The binder covered a largely helical face of UPF0122 protein RBATCC27255_00860, from Eubacteriales, where leucine and phenylalanine side chains lay among charged and polar ones. It was a minibinder of 94 residues. All structures, and every judgment that a change strengthened, weakened or preserved binding, came from computation rather than measurement.

Target sequence: MEKNIEVSLLFDFYGELLKPSGKRAVDLYYNEDLSLAEVADEMGITRQGVRDSIKRSEQQLFEFEEKLGLFKQFSKLEQGLDEISALALEIKELSQDMQITELADVIIRKSGSLKD

Starting binder sequence: DVIEQLREELDELAEDNDLDDAILDLFEAAIDDDDDDDEYSRALRFARKFLALVVINDLDASPELFQAASDLLYDAFLENRGEFRRRRKRRRRR

Computed backbone of the complex, before any changes:
């Protein structure tokens, strides 16, 4: 998984556990896609200060995940739903029975909805 | 109630680990439940501060309370993940 996406997901779990300045710096940089210069302007600090704050906060996000494992737990749920959808699609392709294929379609829609 | 259990655990951890009184006072002020939040929101705020202190300071917290606080974070994520995704701006390409 791309690092930017991983940090954004970790931030969804653990962002509120960060100090306010670190939370804001990470949010602006990874979620709002601002440059370091733009974050520095927004926060009224130097670019090096922003870089240091983001690096420290990133390390804390990964430390929280190491101890809590909530992103890993969520990833297992997502993988399970993908596998259920794939099996239902396989059933739909193997059967000529309309009742069976309709049930398979319901399963695919339901598992897709749970991922949203 | 979970808030009182978390508060009691923090008091024990502070005593056992000689935590700075200023840090504990700041934590107590941040999780004061006299504000206008409902019980769920207060419990979630307690859980967040509890986990931050335990993880950052490598404290030996009750496994049961650690898990309860962790479960609150996971549930909050599941209830709000669609909002998190919709709020994110896409990176602009040049």
């Amino acid at each position: 998984m791309e690092k930017n996406i991983e940090v954004s997901l970790l931030f969804d779990f653990y962002g509120e556990l960060l100090k306010p300045s670190g939370k804001r710096a990470v949010d602006l940089y990874y979620n709002e896609d601002l440059s370091l210069a733009e974050v520095a302007d927004e926060m009224g600090i130097t670019r090096q200060g922003v870089r240091d704050s983001i690096k420290r906060s990133e390390q804390q996000l990964f430390e929280f995940e190491e101890k809590l494992g909530l992103f890993k737990q969520f990833s297992k749920l997502e993988q399970g739903l993908d596998e259920i959808s794939a099996l239902a699609l396989e059933i739909k392709e193997l059967s000529q029975d309309m009742q069976i294929t309709e049930l398979a379609d319901v399963i695919i829609r339901k598992s897709g909805s749970l991922k949203d | 109630d979970v808030i009182e259990q978390l508060r009691e655990e923090l008091d024990e951890l502070a005593e056992d680990n000689d935590l700075d009184d200023a840090i504990l006072d700041l934590f107590e002020a941040a999780i004061d439940d006299d504000d206008d939040d409902d019980e769920y929101s207060r419990a979630l705020r307690f859980a967040r501060k509890f986990l931050a202190l335990v993880v950052i300071n490598d404290l030996d917290a009750s496994p049961e309370l650690f898990q309860a606080a962790s479960d609150l974070l996971y549930d909050a994520f599941l209830e709000n993940r669609g909002e998190f995704r919709r709020r994110r701006k896409r990176r602009r390409r040049r």

At the outset, the binder's third helix lay against target residues E16, L17, F64, K67 and L68. Its fourth helix crossed target residues L70, F74, F13 and D12, and an arginine-rich tail followed. Each round made one substitution in the incumbent, the best design up to that point.

The first round made S70→G in the binder's fourth helix, and the predicted strength of binding stayed about the same. The serine had only grazed target L68 and L70, and glycine did likewise, so the hydroxyl apparently contributed little. Elsewhere, binder R91 gained a hydrogen bond to the backbone of target Y30. The starting design remained the incumbent.

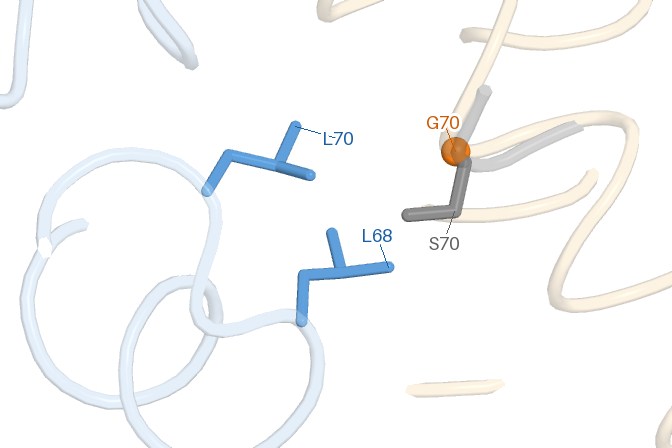
S70→G beside target L68 and L70, with the old side chain in gray, the new one in orange and target residues in blue. Dashes in these pictures mark polar contacts in a single prediction; only those that persist from model to model count as bonds in the text.

The R81→K change, in the same helix, was predicted to be neutral for binding. Arginine had rested against target F74 and K115 and donated hydrogen bonds to the backbone of L114 and K115. Lysine kept the contact with F74 and bonded to the backbone of K115 and D116 instead. Either long, positive side chain seemed able to serve the target's C-terminal end, and R81 was retained.

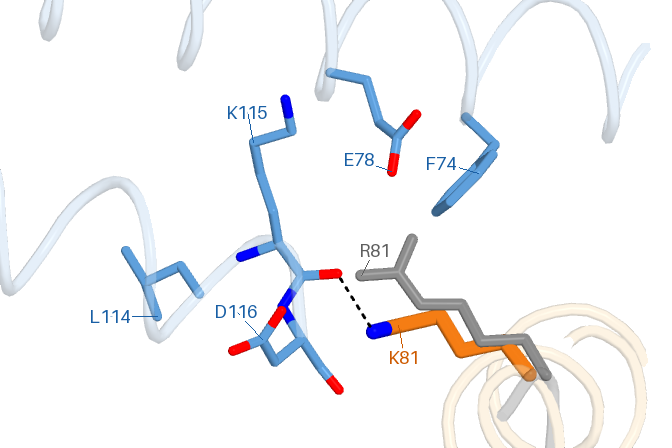
R81→K with target F74, E78, L114, K115 and D116.

R92→Q, in the binder's tail, was evaluated next, and the computed verdict was neutral. The arginine had just brushed target D33, whereas glutamine made no lasting contact. Opposite charges attract, but so marginal an encounter was probably worth little. The incumbent stood.

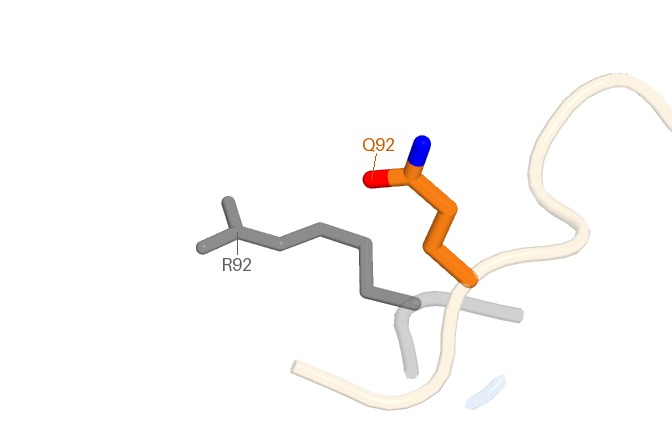
R92→Q, with no target residue near enough to be drawn.

Relative to the incumbent, L51→W in the third helix made the predicted interaction far weaker. Leucine had nestled against target L68, a pairing of two medium-sized aliphatic side chains. With tryptophan, the binder could not be placed reliably on the target, so there were no new contacts to interpret. The large, rigid indole ring may not have fitted the space that leucine filled. L51 was kept.

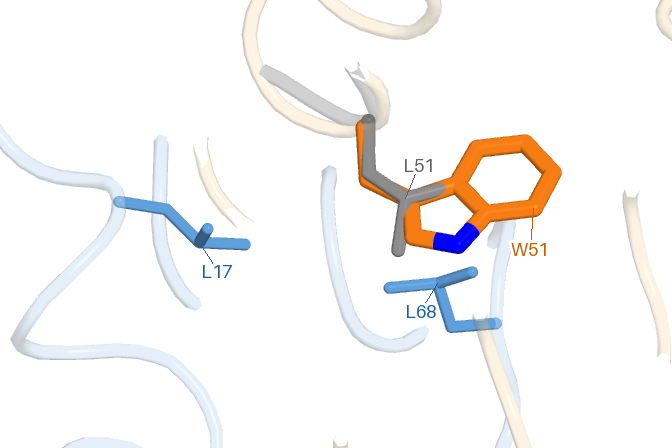
L51→W with target L17 and L68.

The predicted affinity conferred by F77→Q, in the fourth helix, trailed that of the incumbent. The phenylalanine ring had lain against target D12, F13 and F74, but glutamine reached only F13. The salt bridge between binder R88 and target D12 also disappeared. A smaller, polar side chain was presumably a poor substitute for a broad ring among the target's aromatic residues, and the substitution was dropped.

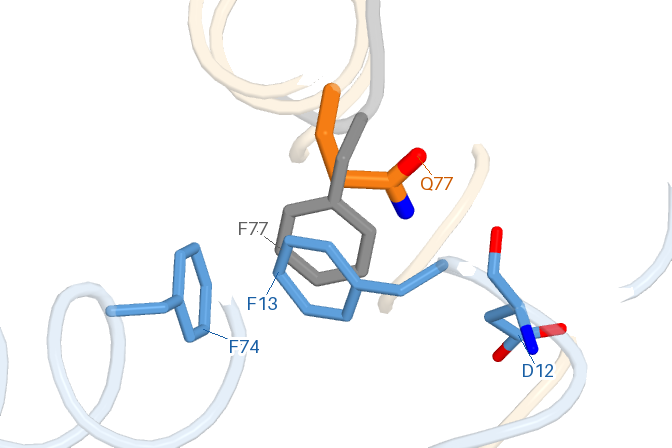
F77→Q with target D12, F13 and F74.

For the V55→K variant, altered in the third helix, the predicted strength of binding fell sharply. Valine had sat against target F64 and K67, and the lysine variant yielded no dependable model of the complex. A plausible reading was that lysine brought a charge to a nonpolar contact while also approaching the like charge of target K67. The incumbent kept its valine.

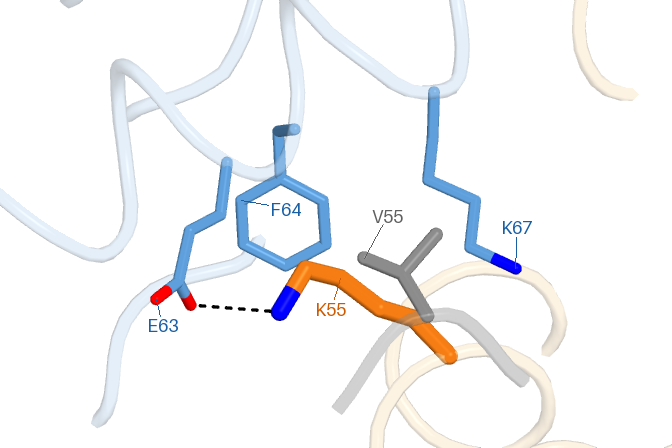
V55→K with target E63, F64 and K67.

The L26→D change, in the binder's second helix, was predicted to help binding. Neither leucine nor aspartate made a persistent contact with the target there, although binder R81 newly touched target D116. The contacts did not really explain the gain. Exchanging a nonpolar side chain for an acidic one might have acted indirectly, through the binder's fold or overall charge. This variant became the incumbent.

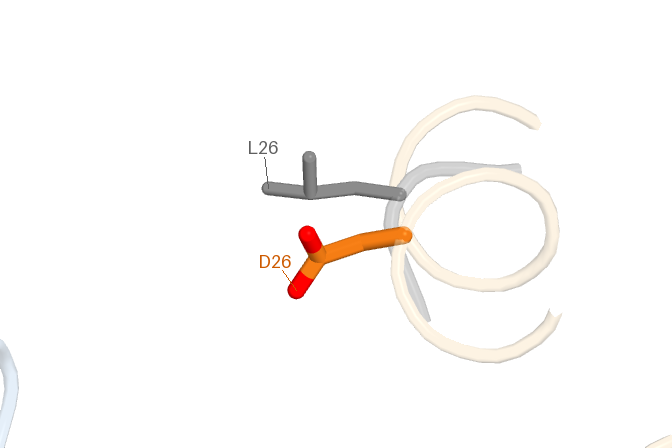
L26→D, with no target residue within drawing range.

F66→M, in the fourth helix, was assessed with D26 in place, and the prediction was favorable. Phenylalanine had pressed against target L68, which methionine only skimmed. Binder V55, however, now reached L68, while binder R81 lost its contact with target D116. The slimmer, more flexible methionine may have let the third helix settle against the target. M66 joined D26 in the incumbent, and both were carried forward.

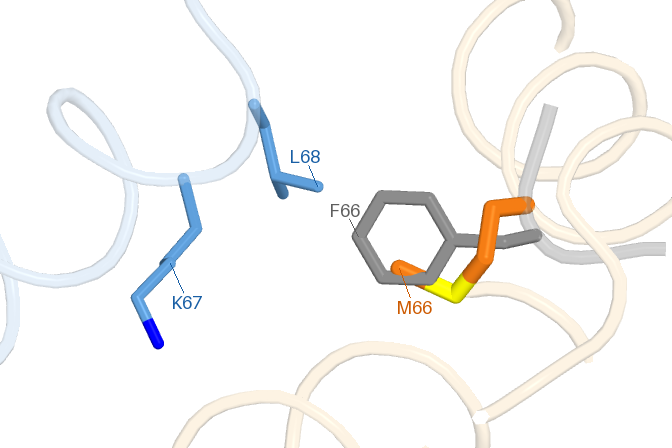
F66→M with target K67 and L68.

Compared with this new incumbent, D71→Q in the fourth helix made the modelled interaction neither appreciably stronger nor weaker. Neither side chain engaged the target steadily, which probably explained why removing the charge mattered so little. Binder L73 picked up a contact with target Y14 without an evident benefit, and D71 stayed.

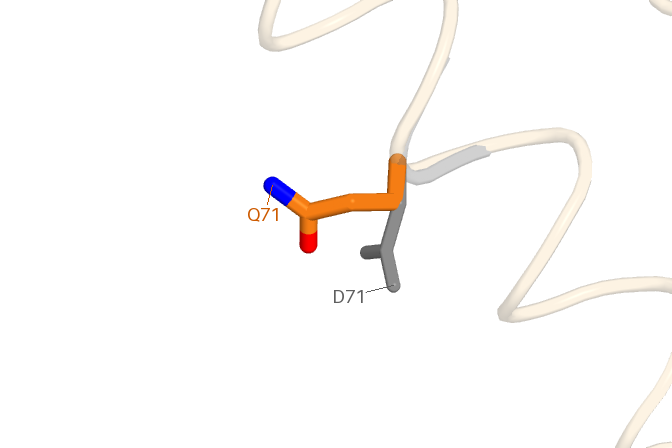
D71→Q, with no target residue close enough to appear.

The expected affinity conferred by D20→S roughly equaled that of the incumbent. This position lay in a binder loop and had no consistent contact with the target before or after. Aspartate and serine are both small, polar and common in loops, so the exchange probably disturbed little. It was not adopted.

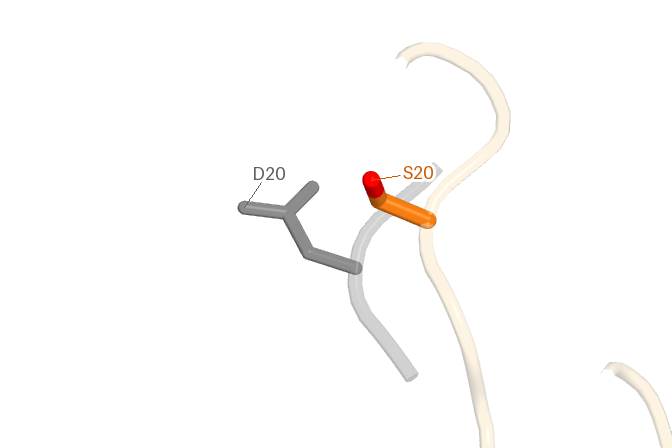
D20→S, with no target residue near enough to be shown.

For the Q67→E variant, the predicted strength of binding was largely unchanged. Although it adjoined M66 in the binder's fourth helix, this position held no stable contact with the target as either amide or acid. The added negative charge apparently found nothing to pair or conflict with, and the incumbent was unaltered.

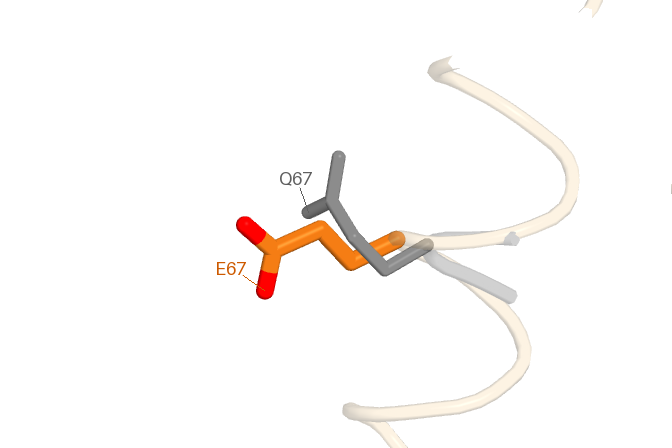
Q67→E, with no target residue in range to be drawn.

The F77→L change was predicted to hurt binding. Leucine kept the contact with target F13 and reached L70, but gave up D12 and F74. Elsewhere, binder I56, R85 and R88 gained contacts with target Q60, K115 and L9, respectively. Against this, binder Y74 lost target F13, and the salt bridges from binder R87 to target D27 and from binder R88 to target D12 broke.

Leucine and glutamine had thus both forfeited target D12, F74 and the bridge from binder R88. Nonpolar character alone was apparently insufficient, and the size and flat shape of the ring seemed to matter. F77 was retained.

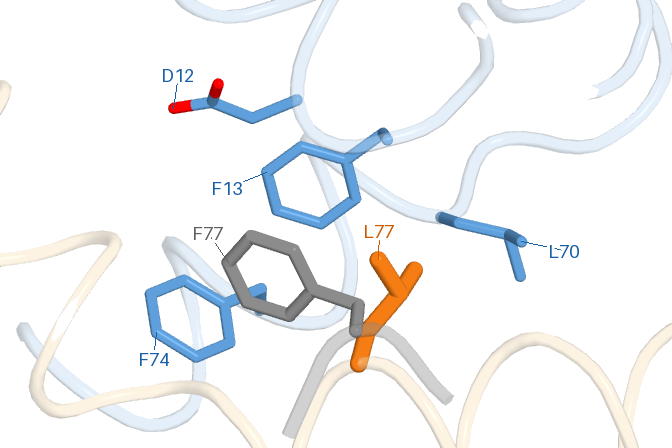
F77→L with target D12, F13, L70 and F74.

R93→Y, in the tail, was examined for its effect on binding, and the computed result was neutral. Arginine had made only glancing contact with target D33, and tyrosine found no regular partner. An aromatic ring presumably offered little where it had no surface to lie against. The incumbent did not change.

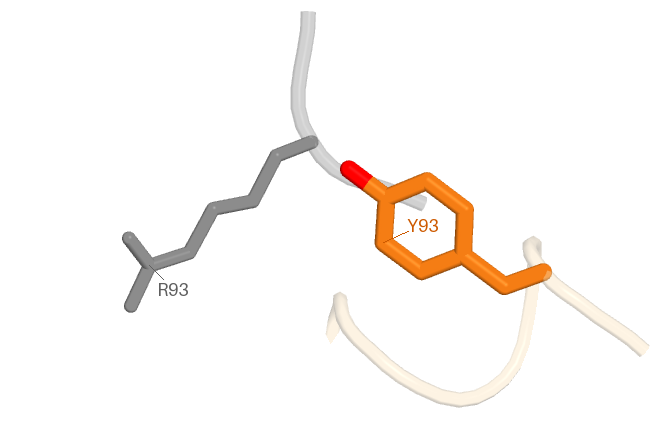
R93→Y, with the old binder overlaid on the new pose and no target residue close enough to be drawn.

Relative to the incumbent, R92→H left the predicted interaction about as strong as before. In this incumbent the arginine had no sustained contact with the target, whereas histidine leaned against target D33. The added contact brought no clear advantage. Together with the glutamine variant, this suggested a tolerant tail position, and R92 stayed.

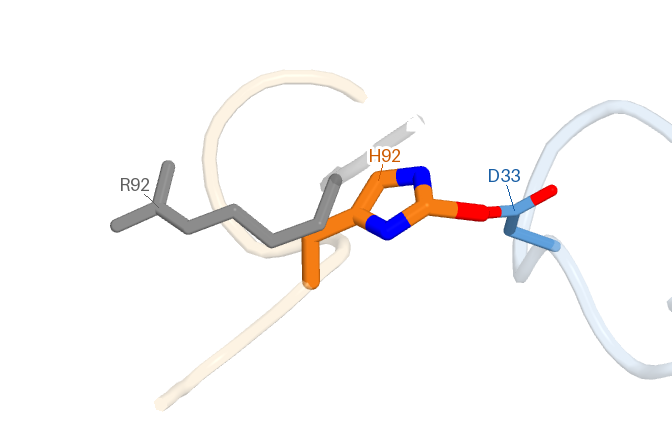
R92→H with target D33.

The modelled affinity conferred by R91→K, also in the tail, approximately matched that of the incumbent. Arginine had touched target N31 and E32 and formed a hydrogen bond to the backbone of N31. Lysine touched N31 and D33 and bonded to the backbone of Y30. This polar, acidic stretch of the target seemed to offer alternative arrangements of similar value for a positive side chain. R91 was kept.

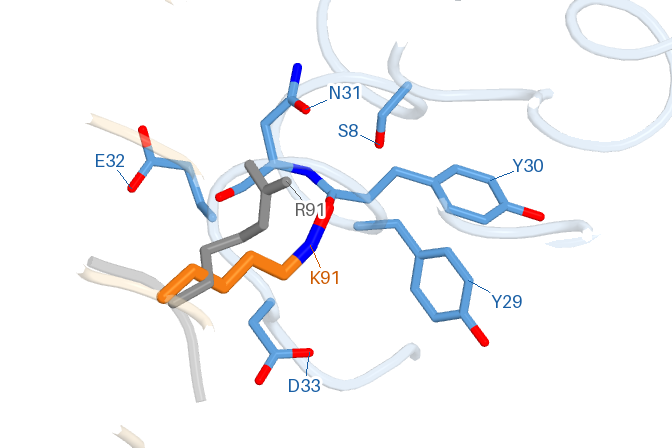
R91→K with target S8, Y29, Y30, N31, E32 and D33.

For the R85→E variant, altered in the fourth helix, the predicted strength of binding persisted at about the same level. Arginine had donated a hydrogen bond to the backbone of target K115, and glutamate made no steady contact in its place. That even a charge reversal was tolerated suggested that this bond contributed little, perhaps because water competed for it. The substitution was not carried forward.

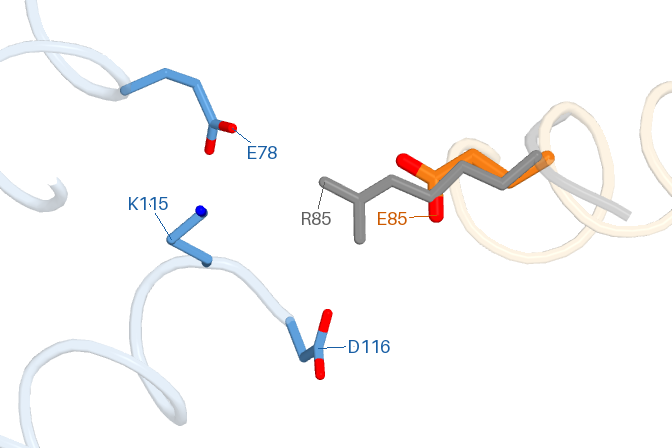
R85→E with target E78, K115 and D116.

The R48→Q change, in the third helix, was predicted to make little difference to binding. Arginine had lain against target E16 and L17, and glutamine preserved those contacts. Despite the nearby glutamate, the arginine had formed no salt bridge, so its contribution probably came from its hydrocarbon stem, which glutamine partly reproduced. The incumbent was retained.

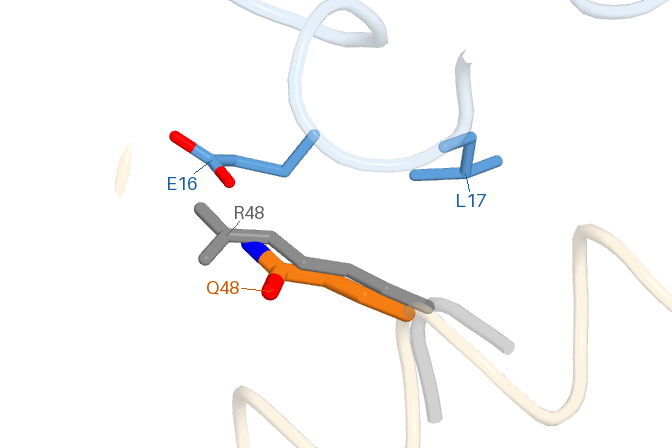
R48→Q with target E16 and L17.

The best design overall was therefore the starting binder with L26→D and F66→M. It was predicted to bind better than the starting design, and its interface was modelled with confidence.

Final binder sequence: DVIEQLREELDELAEDNDLDDAILDDFEAAIDDDDDDDEYSRALRFARKFLALVVINDLDASPELMQAASDLLYDAFLENRGEFRRRRKRRRRR

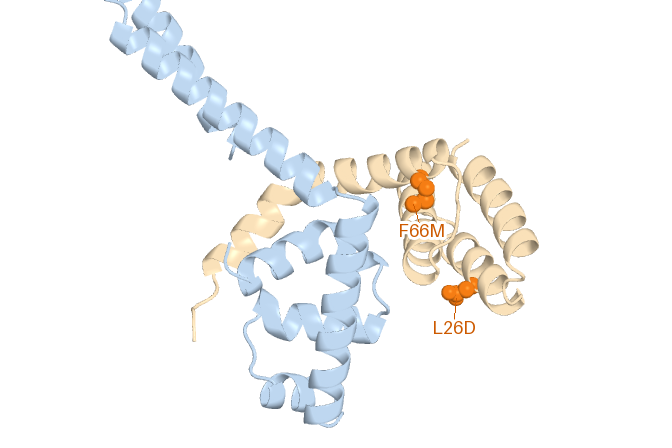
The whole final complex, with the target in pale blue, the binder in pale orange and the side chains that differ from the start as orange spheres.

Taken together, the predictions favored a close-fitting nonpolar core. On the binder's third helix, they preferred leucine at position 51 against target L68, and a compact, uncharged valine at 55 against target F64, K67 and L68. On the fourth helix, they preferred phenylalanine at 77, spanning target D12, F13 and F74. Binder A52, I56, L73, Y74 and L78 completed this core, and binder D58, R87, R88 and R94 formed salt bridges with target K67, D27, D12 and D33, respectively, although none of these binder residues was tested by substitution.

Outside the core, the predictions favored methionine over phenylalanine at binder position 66 and aspartate over leucine at 26, the latter for no clear structural reason. Arginine and lysine served about equally at 81 and 91, and positions 20, 48, 67, 70, 71, 85, 92 and 93 tolerated the replacements tried. The changes to avoid, according to the models, were a bulky ring at 51, a long positive side chain at 55, and a smaller, nonaromatic side chain at 77.